# Substitutions in a minibinder against a CBS domain-containing protein

The target is a CBS domain-containing protein from Bacillaceae.

Target sequence: MLQQVNQFRDEIMSKEIGTLIIPKKNVIVIRSKWNLEQALNKLIESGWSSVPVLNDQNEVEGTISKTLILEHARLERVPFYHDFQRKLVHDSMQSHVPTLSEDTLLRYGIELLVDWPYLPIVNKQKKFSGILTRRSVLDYLLKVFYEEVNE

Starting binder sequence: SVKEEIEEIFTEKNKKRLKKYVKNPKEVSDDEKEAYELFILAALAIALENGLITKKEFKEIMKLFRKAQKGEDSDKNYRKVVKKLFKIFDRVLN

Predicted complex (target, then binder):
């Protein structure tokens, strides 16, 4: 009984989010200096609704989505095809996304995932290493909870 | 402290979100449902870790949660889970 509680606590309270990320090699990313046409084409081709935006130093600057690109064009009162080659991802991206380090504990990542569908994750050098998604965390938690139920 | 752990997760914002969900579950998108499920599981982990529920109670709540995930009277079963969580945490916070 006491040993089971300690094991459950370790799997949740001591778990570092870096072990649960989708690694950068499997994540579509967009560069902040790309134009909006390049970004929109990449998002459409990949099927991703939102992706991280990186600078030339591979640091996270924000996220971009098809919705953000189209809303930016709508608010500017410009036919959305005419300016996409001139405007940059940096101008339309969400720059206030929380970014976490790989050694952040899972419980703190879960709190942010309530409001953010995914979070960009960085290594000790502040370089992009992957993303933490609600699905990856849910799948992990359900596995841990299922093991606890069957004991 | 246990109270501080609960207050970090069981904020007034998150309580309002859960209440909105149980009142109007058809108005909740699949993305919002994942967020609520994450919150429910985190709250259960805190409750079990801190001895606020027995292992028997934990198994009962998880049974309801799994039924809701599989589509078995989802609204009713999620509502039962949320009510049990509120009762547990109100006891600690008050």

None of these binders has been made or assayed, and all structures and binding effects are predictions.

## L38Y

The first step places L38Y in binder helix 3, and predicted binding is far weaker than for the starting design, which is the reference until a variant improves on it. The leucine nestles among target L113, R134, V137 and L138. With tyrosine, the binder cannot be placed reliably, so crowding by the larger, more polar ring is only an inference. Leucine stays.

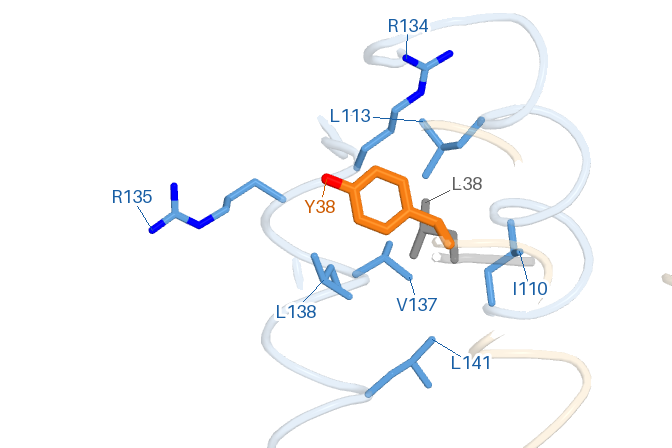
L38Y, with the old side chain in gray, the new one in orange and target residues, including L113, R134, V137 and L138, in blue. These views use one predicted model apiece and draw its polar contacts as dashes; some don't hold up in repeat predictions, and the text doesn't count them.

## L41W

With L41W, one turn further along helix 3, computed binding goes down sharply. The leucine meets a hydrophobic patch formed by target L141, L142 and F145. The tryptophan variant yields no trustworthy complex, perhaps because an indole is too large to fit between the helices, and it is discarded.

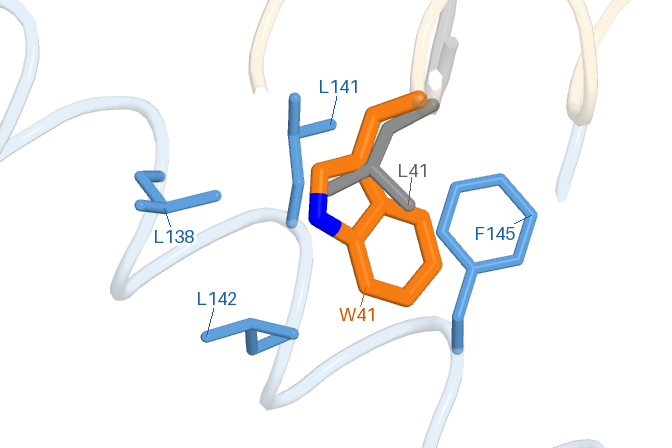
L41W beside target L138, L141, L142 and F145.

## F58K

F58K, in binder helix 4, is computed to be highly unfavorable. The phenylalanine lies against target F145, E148 and V149, whereas the lysine variant has no well-defined binding arrangement. Although lysine could in principle pair with target E148, it probably cannot replace the broad nonpolar face of the ring. The reference is unchanged.

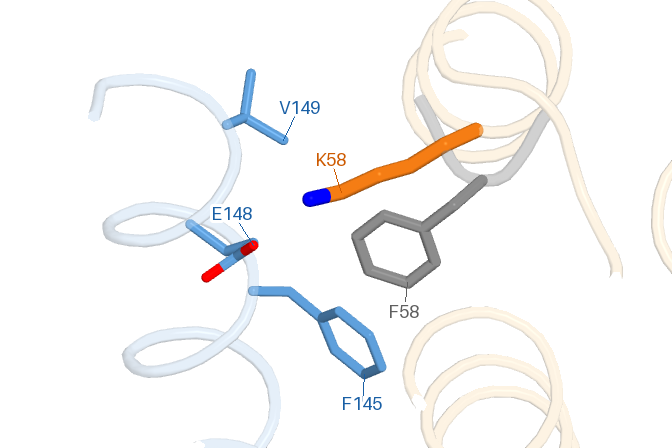
F58K with target F145, E148 and V149.

## L38V

L38V leaves predicted binding about the same. The shorter valine still touches target R134 and L138, but trades L113 and V137 for I110. Nearby, binder L41, A42 and A45 gain contacts, while the salt bridge from binder E49 to target R9 is among those lost. Position 38 appears to accept a smaller aliphatic group much more readily than a bulky aromatic one, but without a gain the reference keeps leucine.

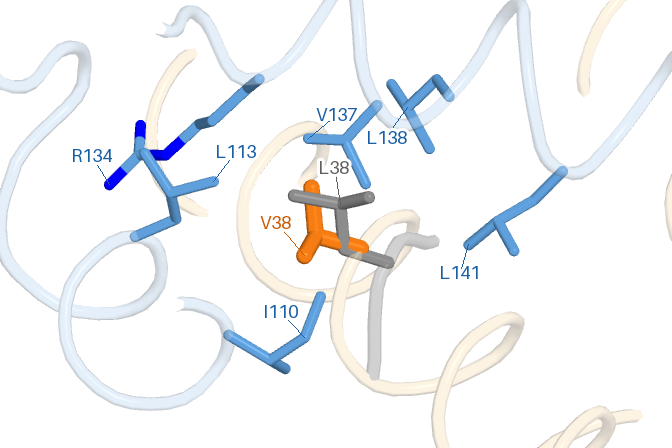
L38V among target I110, L113, R134, V137 and L138.

## L41Y

The modelled interaction gets much weaker with L41Y. No dependable structure emerges to show what replaces the leucine's contacts with target L141, L142 and F145. Since tyrosine and tryptophan fare alike, this patch seems to prefer a compact aliphatic partner to a large, rigid ring. Binder L41 is retained.

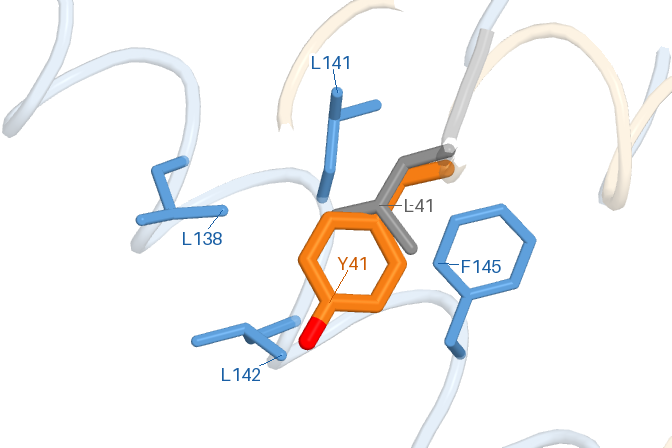
L41Y facing target L138, L141, L142 and F145.

## E37I

E37I, also in helix 3, is predicted to be helpful and becomes the new reference. Both side chains only graze target L138, so direct contact does not explain the gain. Elsewhere, binder A42 and A45 reach target I110 and M13, respectively, and binder E34 switches its salt bridge from target R135 to R134, while binder E5 and E49 lose theirs. Removing a charge beside a hydrophobic surface may let the helix settle more favorably.

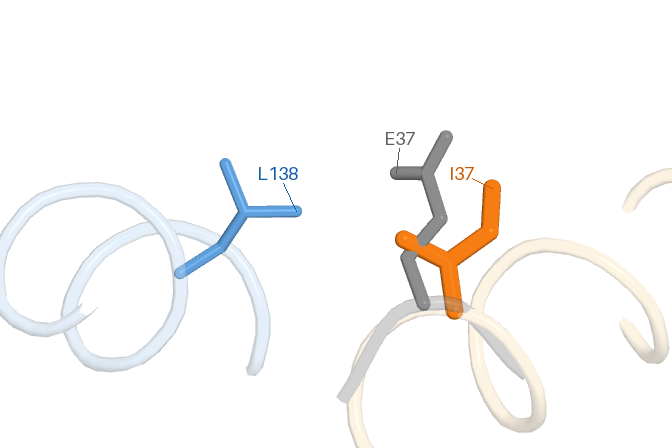
E37I next to target L138.

## Q69K

When Q69K is added in helix 4, computed binding goes down. The lysine rests against target L142, which the glutamine merely brushes, but binder E49 loses contact with target I12. These small changes offer no clear explanation, although a leucine gives a positive charge nothing to pair with. The substitution is dropped.

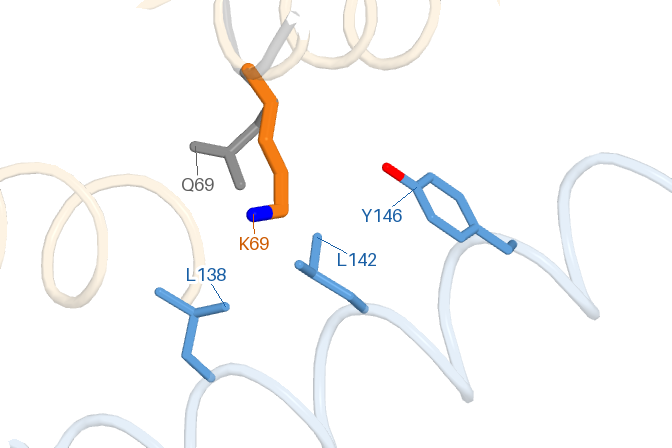
Q69K near target L138, L142 and Y146.

## K59F

K59F, in the same helix, is predicted to be very harmful. The lysine lightly touches target V149 and E151, whereas phenylalanine engages M1 and V5 at the target's N-terminus, and the binder shifts position. Salt bridges rearrange, and binder L41 separates from target L142 and F145. The new hydrophobic contact plausibly comes at the expense of more valuable central packing, and the reference keeps lysine.

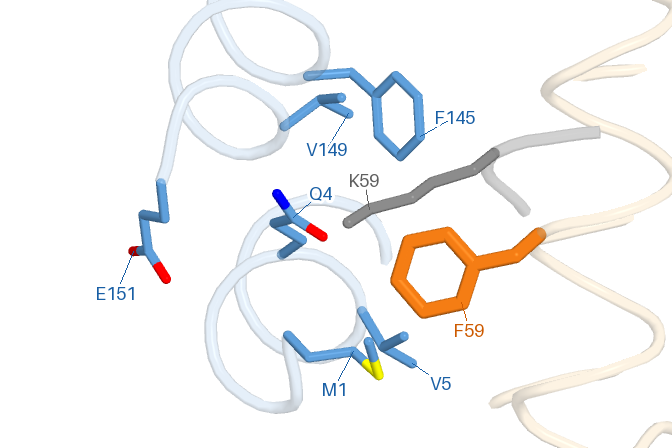
K59F with target M1, V5, V149 and E151.

## E8R/E34Q/E49I

Predicted binding is stronger with E8R/E34Q/E49I, and all three substitutions join E37I in the reference. In helix 1, the old glutamate only skims the target, while arginine lies against target Y108 and forms a salt bridge with E111, replacing a like charge with a complementary one. In helix 3, Q34 keeps contact with target R134 but gives up the salt bridge.

Binder E49 touches target D10 and hydrogen-bonds to the backbone of I12 and M13. Isoleucine instead sits against target F8, R9, I12 and M13, a largely nonpolar group, and makes a backbone hydrogen bond to R9. Both charge pairing and hydrophobic burial could contribute, but this step cannot apportion the credit.

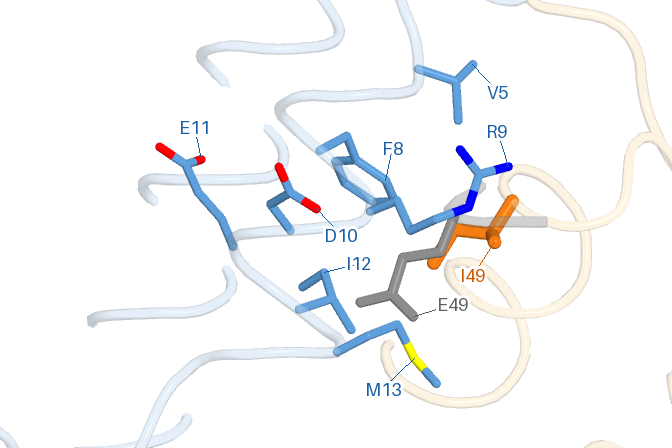
E49I among target F8, R9, D10, I12 and M13.

## L48R/M62N/F65W

L48R/M62N/F65W, spanning helices 3 and 4, makes the modelled interaction far weaker and is not adopted. Binder R48 keeps the leucine's contact with target F8 and adds a salt bridge to E148. Binder N62 retains target V149 but loses the methionine's contacts with F145 and Y146, while binder W65 touches target L142 as the phenylalanine does. Binder L41 and A45 also lose contacts. The lost hydrophobic packing may outweigh the new ion pair, though no single substitution can be blamed.

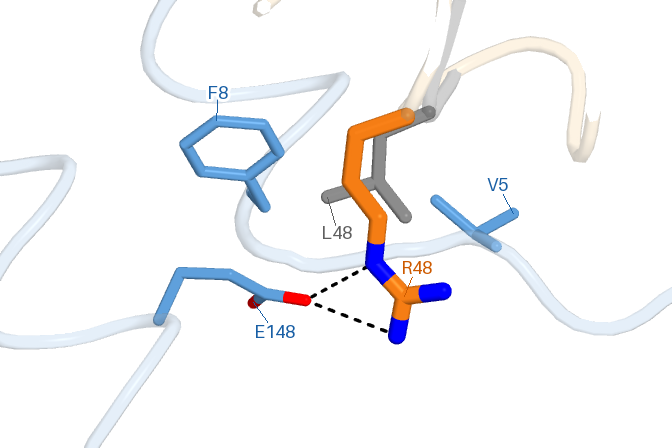
L48R beside target V5, F8 and E148.

## D75Q

D75Q, in helix 5, is predicted to be harmless but brings no benefit. Neither side chain makes a lasting contact with the target, which fits the neutral outcome. Elsewhere, binder Q34 gains target L138 and binder Q69 loses target L142. The reference keeps aspartate.

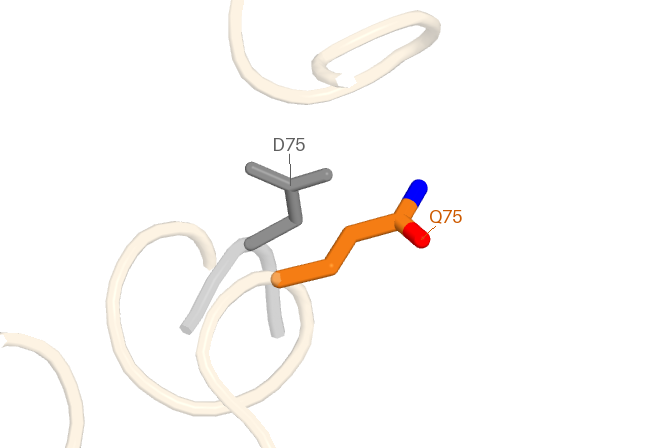
D75Q, with no target residue near enough to be drawn.

## F39I

Computed binding goes up with F39I, in helix 3, and the substitution is carried forward. The phenylalanine scarcely reaches target V114, whereas isoleucine sits directly against it. Its branched shape probably fits the valine better than a flat ring does. The accompanying changes at binder Q34 and Q69 also occur with the neutral D75Q, so the V114 contact is the likelier cause.

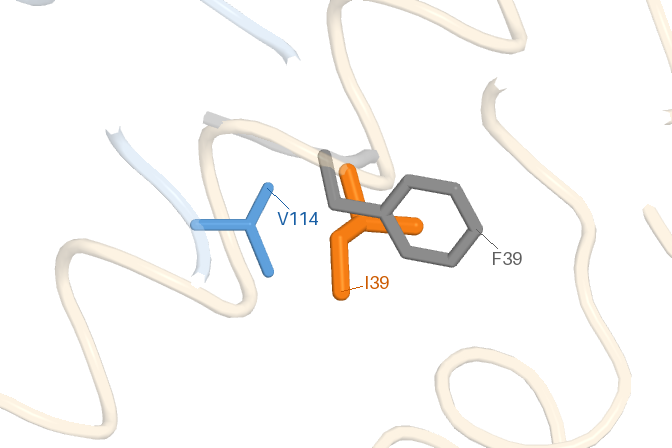
F39I next to target V114.

## D31E

With D31E, early in helix 3, the modelled interaction is essentially unchanged. Both residues make a backbone hydrogen bond to target R134, and the longer glutamate adds a salt bridge to it. Such a pair may gain little once the costs of shedding water and ordering flexible side chains are paid. Aspartate remains in the reference.

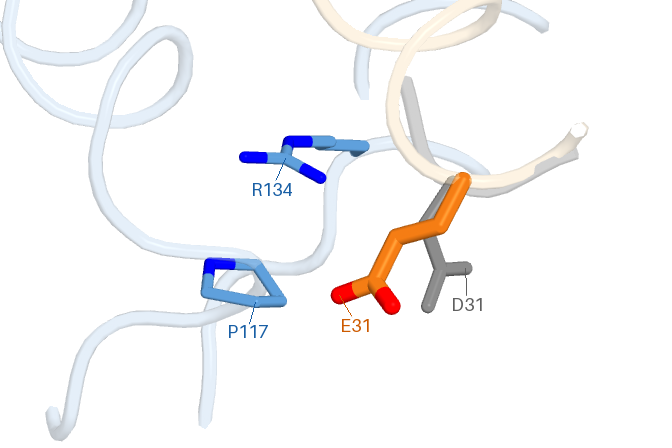
D31E with target P117 and R134.

## Q34M/A35L/I37L

The helix 3 combination Q34M/A35L/I37L is computed to be unfavorable and is set aside. Methionine adds target R135 to the glutamine's contacts with R134 and L138. Binder L35 reaches target R134 as well as V114, and binder L37 meets target L138 as the isoleucine does. However, binder D31 loses its hydrogen bond to target R134, and binder R8 and I39 part from target Y108 and V114, respectively. Added bulk may displace these neighbors, although the individual effects are unresolved.

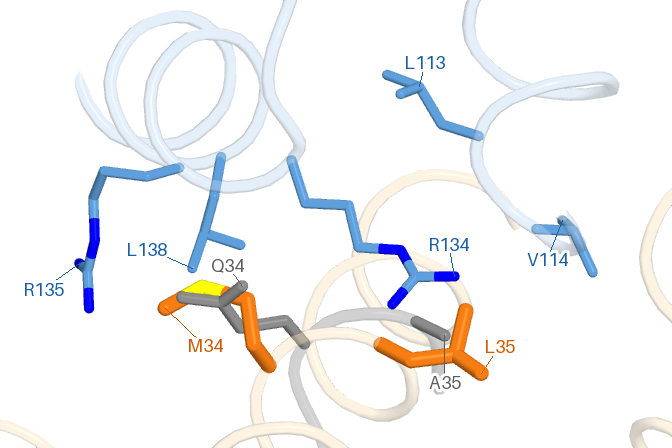
Q34M and A35L near target V114, R134, R135 and L138.

## I9K/L44Y/A45M

Predicted binding is much weaker with I9K/L44Y/A45M, so the reference stands. In helix 1, position 9 stays marginally in contact with target E111, and the lysine forms no salt bridge. In helix 3, Y44 meets target F145 as the leucine does, while M45 keeps the alanine's contacts with target F8 and I12 but loses F145. Binder R8 also disengages from target Y108 and E111. Larger side chains could be wedging the helices apart, or the lysine could be disturbing the adjacent arginine, and this step does not separate those possibilities.

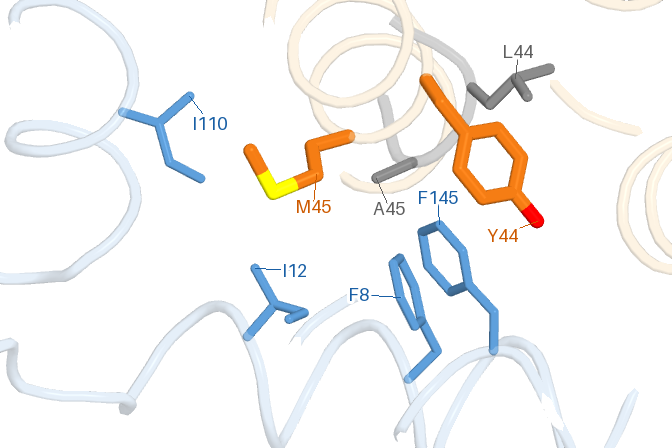
A45M and L44Y with target F8, I12, I110 and F145.

## The final design and what the target favors

The best design carries E8R/E34Q/E37I/F39I/E49I. Its predicted binding is far stronger than that of the starting design, and its interface is modelled with confidence.

Final binder sequence: SVKEEIERIFTEKNKKRLKKYVKNPKEVSDDEKQAYILIILAALAIALINGLITKKEFKEIMKLFRKAQKGEDSDKNYRKVVKKLFKIFDRVLN

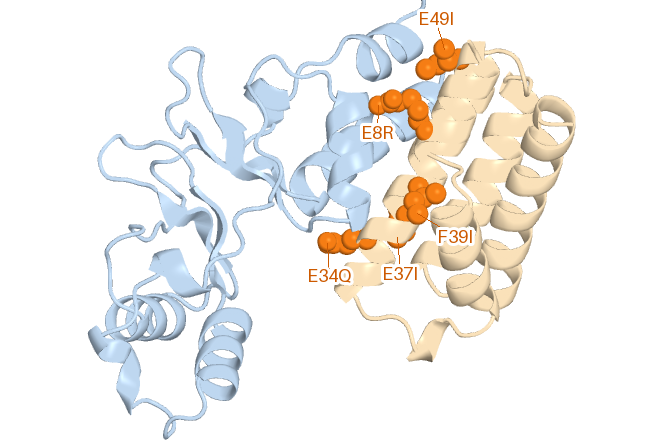
The final complex, with the target in pale blue, the binder in pale orange and side chains that differ from the start as orange spheres.

The predictions favor a binder whose helix 3 presents compact, nonpolar side chains. Binder I37 and L38 meet target L138, with valine tolerated at position 38, and binder A35 and I39 cover target V114. Binder L41 and L44 engage the patch around target F145, while binder A45, L48 and I49 gather around target F8. Helix 4 extends this surface with larger hydrophobic residues, F58, M62 and F65, against target L142, F145, Y146 and V149.

Around this core, the favored design pairs positive side chains with target acids: R8 with E111, K13 and R17 with D115, and K55 with E148. An extra salt bridge does not by itself guarantee stronger predicted binding, as D31E shows.

The clearest things to avoid in the binder, according to the predictions, are large aromatic residues at positions 38 and 41, lysine in place of F58, and phenylalanine at position 59. Lysine at position 69 carries a smaller penalty. The combined substitutions also argue, less specifically, against adding bulk around A35 and A45 or making the hydrophobic face more polar.